# Fitting a nanobody to the helical face of VapC

The nanobody explored here covers a mostly helical surface of the bacterial ribonuclease VapC, where small alanines and a hydrophobic patch lie among charged side chains.

Target sequence: MIVDTSAIMAILLDEPERPSFVAMLAQTTLPRISAGSWIELAAVQGRGNRDFRHALERLVTEFGLRVEPVSTEQARIGAEAYRTYGQGSGHRARLNFGDCFAYALARESAEPLLFKGDDFGHTDVRAA

Starting nanobody: QVQLVETGGGSVQAGDSLTLSCAASERTDSLILMGWYRQVPGKEREPVAALITEDGKENYADSVEGRFTISRDNAKNTMYLRMSSLKPEDTAVYYCAAVYDGRGGLLGLYWGQGTQVTVSS

Backbone model:
């Protein structure tokens, strides 16, 4: 199972999806997040003037969340995803820059993606 | 904060049934999940079954679906794993686990001591 930034933020911000997303993390042997999504978490955190570093460390250690490098193949997949589904493409998915990292990892690994919202639901990735 | 005690492990023959119990020593109002995990020596601990508090949904690993049943008795603060049609590959240490939503939004994953299940051919 691949985890998008949106799912982690839903947990950290105590949004309604928190219990179901935490349960999915607990039931996954090896949940993974793209290094691109990891950097996006820092950007979102700084934009909100919030510090989730301790809570994020707890998620990583308690649930075994692994940060995955972005490969050349993922870069190709992500670039194509932005052309097809990106903001300004006309596609209803309207993926942003950060979304393409999660998309690329899910596509390369052929794993379902855990996310909040509707954007990825209009793409060819499976929802977790 | 959450103490979990497993009972009911033991040695059985292939095709037999066994029921595991997990008692929480103290009650909590904020358990998100209670579940069972198992570990074979040299492998990572893997999820077996879980009961999600919010909606009562039961989740099973593919390898045990249709053979194992998770249940909970809230009055006794006890969770059960009924294991039927046991196979030698079900041999493992079985751990009870709970997810607790702590103060300040910090999550805790708590484990019991483990109970051995051995299934002989």

Numbering runs sequentially along each chain, without an antibody scheme. The nanobody meets VapC through its three binding loops (CDR1, CDR2 and CDR3) and part of its framework. All structures and binding outcomes here are computed predictions, not measurements.

## Trial 1: L107G and L109F

Problem: Are L107G and L109F likely to strengthen the starting design's binding?

Solution: No, they probably weaken it. In CDR3, L107 rests against the target's V22 and F63, while L109 meets target E62. Glycine removes a hydrophobic side chain and phenylalanine adds bulk, so either could hurt. The variant cannot be placed reliably, and the starting design stays.

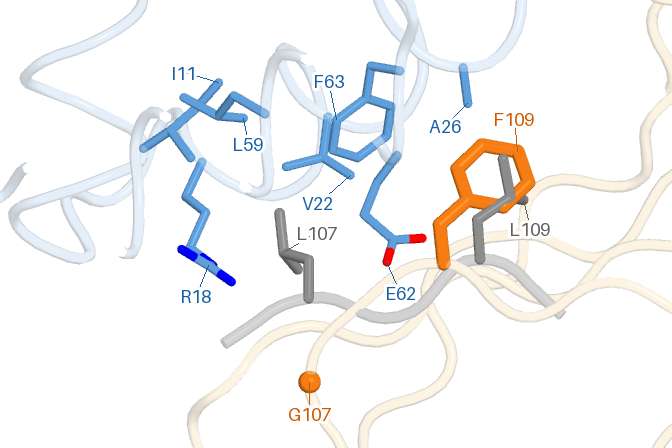
L107G and L109F, with old side chains in gray, new ones in orange, and target residues including V22, E62 and F63 in blue. Only one of the repeated predictions is pictured each time, with dashes for its possible hydrogen bonds; the text follows the consensus of the predictions, so the two can differ.

## Trial 2: I52F and L106T

Problem: Is predicted binding worse or better with I52F and L106T?

Solution: Worse. I52 in CDR2 only grazes the target's A23 and Q27, and L106 in CDR3 has no consistent partner. These sparse contacts do not explain the loss, and the variant's position is uncertain. Both substitutions are dropped.

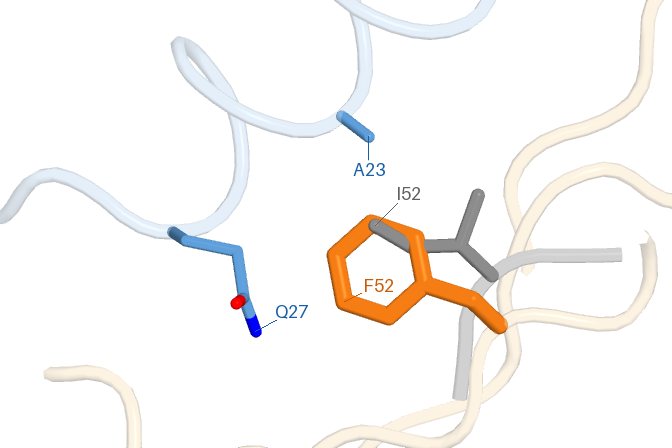
I52F beside target residues A23 and Q27.

## Trial 3: L33Y and L107T

Problem: If the binder carried L33Y and L107T, would its binding get stronger?

Solution: No, it is predicted to weaken sharply. L33 in CDR1 lies against the target's A23 and Q27, and L107 covers target V22 and F63. Both replacements bring a hydroxyl that may be costly to bury, though no dependable complex emerges to confirm this. The starting design stands.

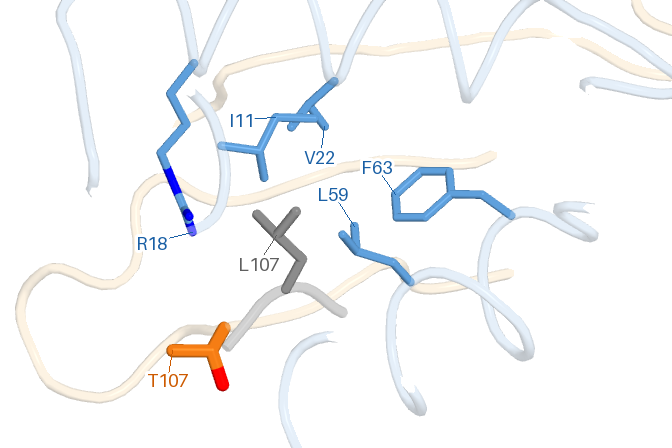
L107T overlaid on the earlier design's pose, near target V22, L59 and F63.

## Trial 4: L33F and G104D

Problem: Do L33F and G104D improve complementarity at the interface?

Solution: Yes, predicted binding improves. F33 keeps leucine's contacts with target A23 and Q27 and adds A26, suggesting that a flat ring suits this alanine-lined stretch. D104 in CDR3, like the glycine before it, finds no regular partner, but its contribution cannot be separated out.

Elsewhere, binder I52 gains target P19 and S20, and binder E54 also meets P19. Binder I32 leaves P19, and binder N59 loses its hydrogen bond to Q27. This becomes the best design so far.

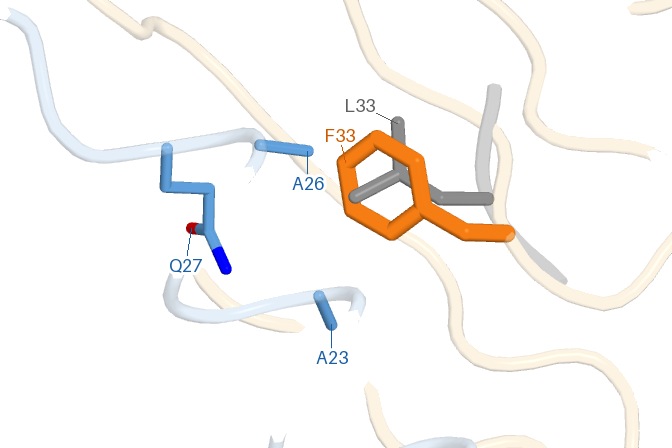
L33F with target residues A23, A26 and Q27.

## Trial 5: I32Y and G105L

Problem: What happens to binding when I32Y and G105L are added?

Solution: It likely falls steeply. I32 in CDR1 touches target V22, and G105 in CDR3 skims target R18. Larger side chains may crowd these spots, although the variant has no trustworthy placement to inspect. Neither is kept.

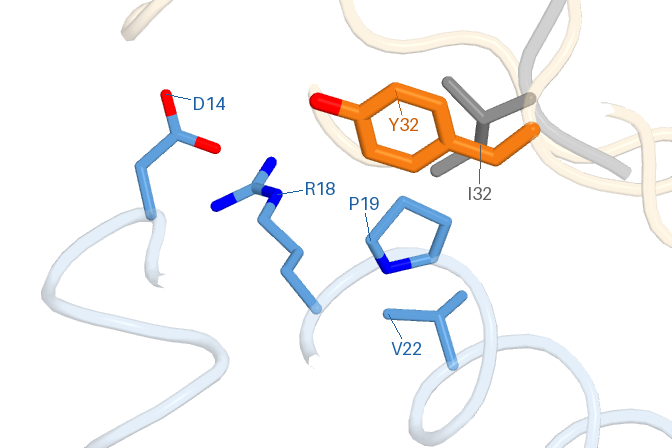
I32Y near target D14, R18, P19 and V22.

## Trial 6: V99P and G105F

Problem: Are V99P and G105F likely to strengthen binding?

Solution: No, they probably weaken it greatly. Binder V99 sits on the target's hydrophobic V22 and F63. Proline could distort the base of CDR3, while phenylalanine may not fit beside target R18. No clear binding mode emerges, and the trial 4 design remains.

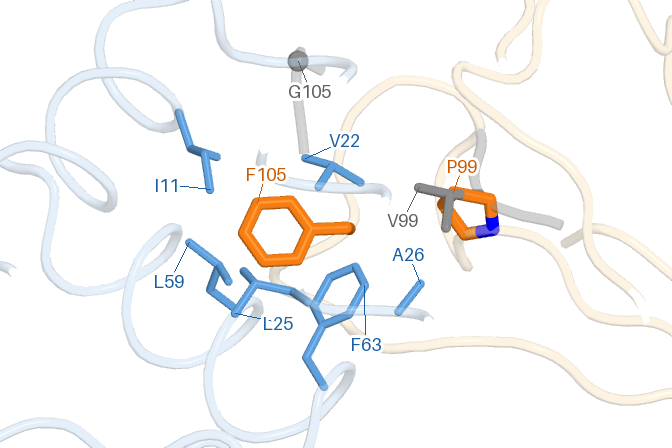
G105F and V99P overlaid on the earlier design's pose, with target residues including V22, L25 and F63.

## Trial 7: M34I and G102L

Problem: Is modelled binding worse or better with M34I and G102L?

Solution: Better. Neither original residue holds a lasting contact with VapC. Afterwards, I34 in CDR1 still has none, and L102 in CDR3 merely brushes target R58. The contacts explain little, though the pair may help shape the loops. Both substitutions carry forward.

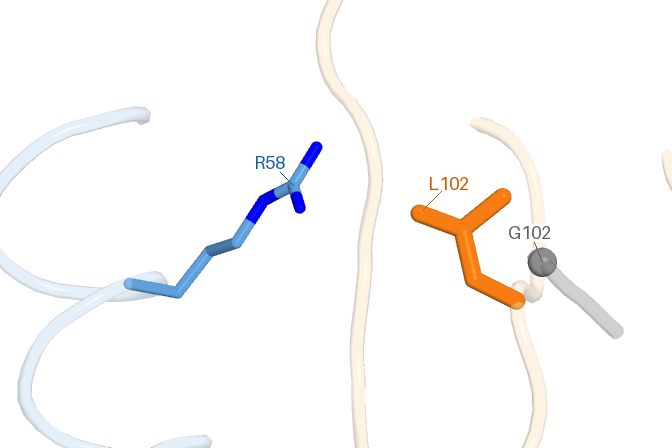
G102L beside target R58.

## Trial 8: F33M, A50F and Y110R

Problem: If the binder carried F33M, A50F and Y110R, would it bind more strongly?

Solution: No, binding is expected to weaken instead. M33 keeps target A23 but gives up A26 and Q27. In CDR2, F50 adds target A23 to alanine's Q27 contact, and in CDR3, R110 trades a faint touch on target R58 for a salt bridge with target E62.

Binder L109 also loses its packing against E62, among other shifts. The gains apparently fail to offset the losses, so the trial 7 design stays.

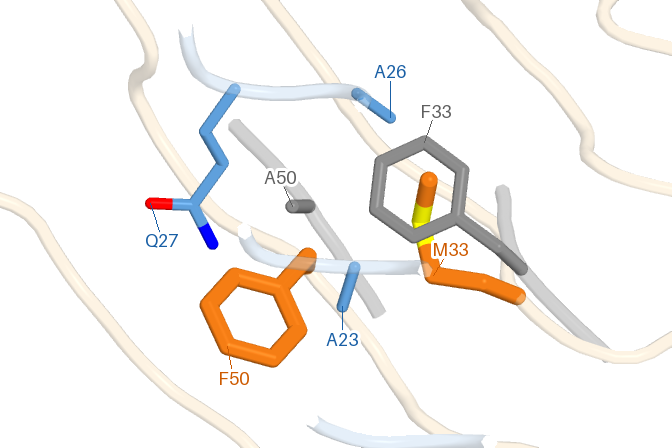
F33M and A50F with target A23, A26 and Q27.

## Trial 9: F33S and L106Y

Problem: Do F33S and L106Y improve the fit to the target?

Solution: No, predicted binding becomes much worse. Binder L106 by now lies along target H54, A55 and R58, and tyrosine preserves those contacts. Little S33 reaches only target A23, losing A26 and Q27. The missing ring is the likelier cause, although it is not tested alone. Both substitutions are discarded.

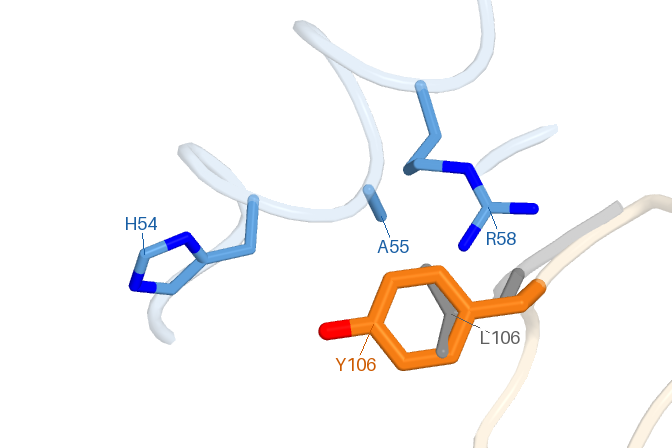
L106Y alongside target H54, A55 and R58.

## Trial 10: I32M and D101A

Problem: What happens to binding in the variant with I32M and D101A?

Solution: It likely stays put. M32 extends isoleucine's contact with target V22 to R18 and P19, while A101 in CDR3 gives up aspartate's salt bridge to R18. Binder I52 also slips off target P19 and S20. Gains and losses may cancel, or the salt bridge may matter little. The best design so far is unchanged.

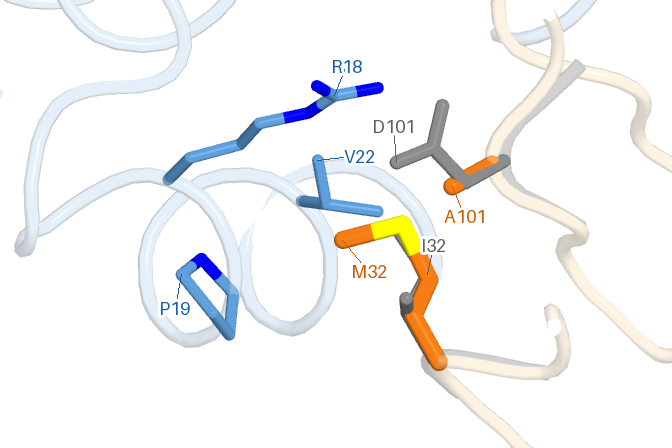
I32M and D101A near target R18, P19 and V22.

## Trial 11: T28S, T53V and E54S

Problem: Are T28S, T53V and E54S likely to strengthen binding?

Solution: Yes, likely. Positions 28 in CDR1 and 53 in CDR2 have no stable target contact before or after, and position 54 only skirts target P19 either way. Binder I32 regains its packing against P19, so the benefit may be indirect. All three substitutions are kept.

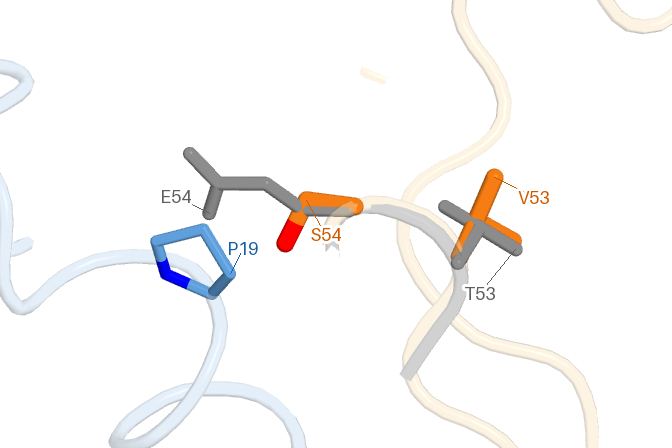
E54S and T53V near target P19.

## Trial 12: G105S and L106M

Problem: Is predicted binding worse or better with G105S and L106M?

Solution: Better. Where glycine makes only glancing contact, S105 nestles against target L12 and F52. It hydrogen bonds to the L12 backbone and to target R50, while its own backbone bonds to target R18. Serine seems small enough to fit and polar enough to satisfy these partners.

M106 retains leucine's contacts with target H54, A55 and R58, and binder D101 no longer sits close to the like-charged target D14. The pair joins the best design so far.

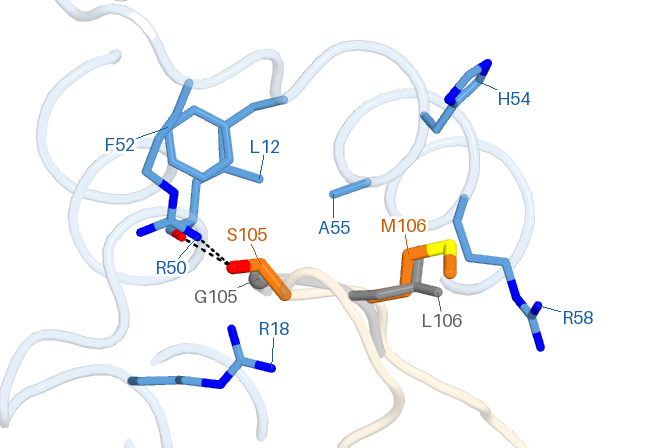
L106M and G105S among target L12, R18, R50, F52, H54, A55 and R58.

## Trial 13: F33I, A50T and D101W

Problem: Would binding get stronger if the binder carried F33I, A50T and D101W?

Solution: No, it is predicted to become far weaker. The substitutions remove the ring over target A23, A26 and Q27, enlarge the alanine beside Q27, and replace target R18's salt bridge partner with a bulky tryptophan. Without a credible bound structure, the blame cannot be divided. None is retained.

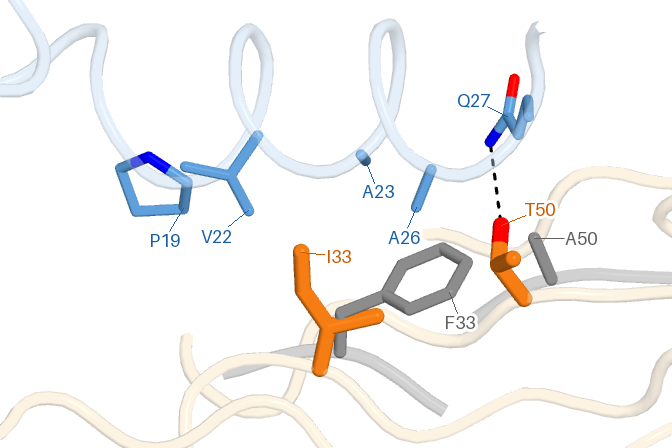
F33I and A50T with target residues including A23, A26 and Q27.

## Trial 14: S105D and L107Y

Problem: Do S105D and L107Y improve complementarity with VapC?

Solution: No, computed binding worsens severely. Aspartate might seem suited to the target's R18 and R50, but its side chain cannot donate a hydrogen bond to the target backbone as serine's can. Tyrosine may overfill leucine's place against target R18, V22 and F63. The variant's placement is unresolved, so both ideas are inferences. The trial 12 design stays.

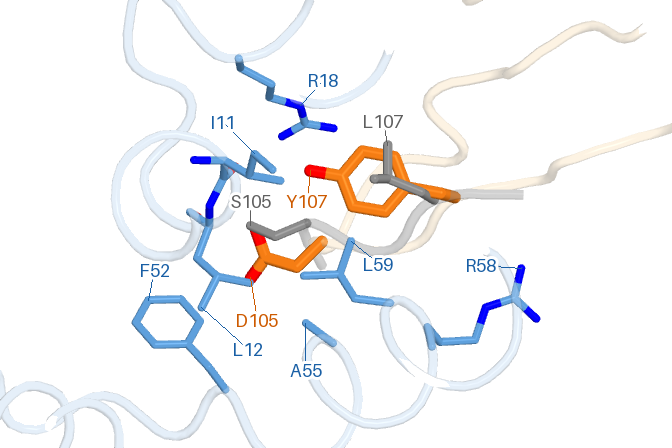
L107Y and S105D near target residues including L12, R18, F52 and L59.

## Trial 15: I52W and L109M

Problem: What happens to binding with I52W and L109M?

Solution: It likely drops a long way. Binder I52 fits against target S20 and A23, and binder L109 against target E62 and F63. Tryptophan may be too large here, echoing phenylalanine in trial 2, but methionine could also contribute. The variant finds no convincing position and is set aside.

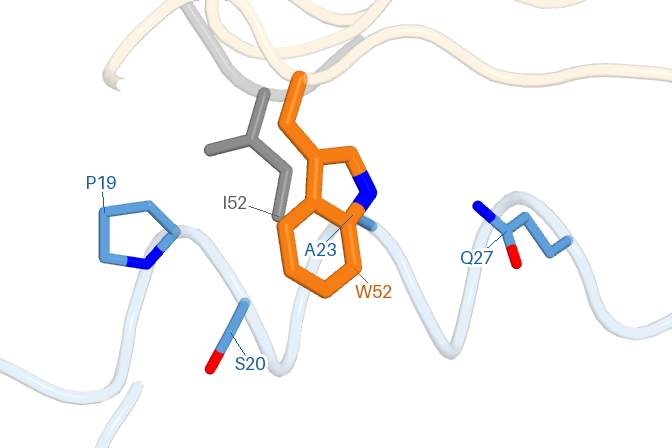
I52W beside target P19, S20, A23 and Q27.

## What VapC wants from a binder

The overall best design comes from trial 12 and carries T28S, L33F, M34I, T53V, E54S, G102L, G104D, G105S and L106M. Its predicted binding is far better than the starting design's, and its interface is modelled with confidence.

Final nanobody: QVQLVETGGGSVQAGDSLTLSCAASERSDSLIFIGWYRQVPGKEREPVAALIVSDGKENYADSVEGRFTISRDNAKNTMYLRMSSLKPEDTAVYYCAAVYDLRDSMLGLYWGQGTQVTVSS

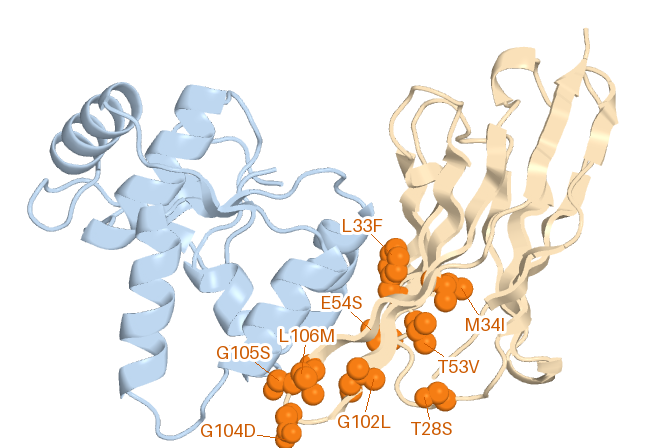
The final complex, with VapC in pale blue, the nanobody in pale orange, and side chains that differ from the start as orange spheres.

Because substitutions always come in groups, preferences at single positions remain inferences. The predictions favor phenylalanine at binder position 33, spread across target A23, A26 and Q27, with framework Y37 hydrogen bonding to the A26 backbone. They favor aliphatic side chains around the target's V22 and F63, supplied by binder V99, L107 and L109.

At binder position 105, they favor a small hydrogen-bonding serine that reaches target L12, R18 and R50. Next door, methionine or leucine at 106 lies along the target helix bearing H54, A55 and R58. The salt bridge from binder D101 appears dispensable, at least alongside I32M.

The changes to avoid are those recurring in variants with weaker predicted binding: replacing the binder's F33, L107 or L109, putting an aromatic ring at 52, or placing a bulky or charged side chain at 105.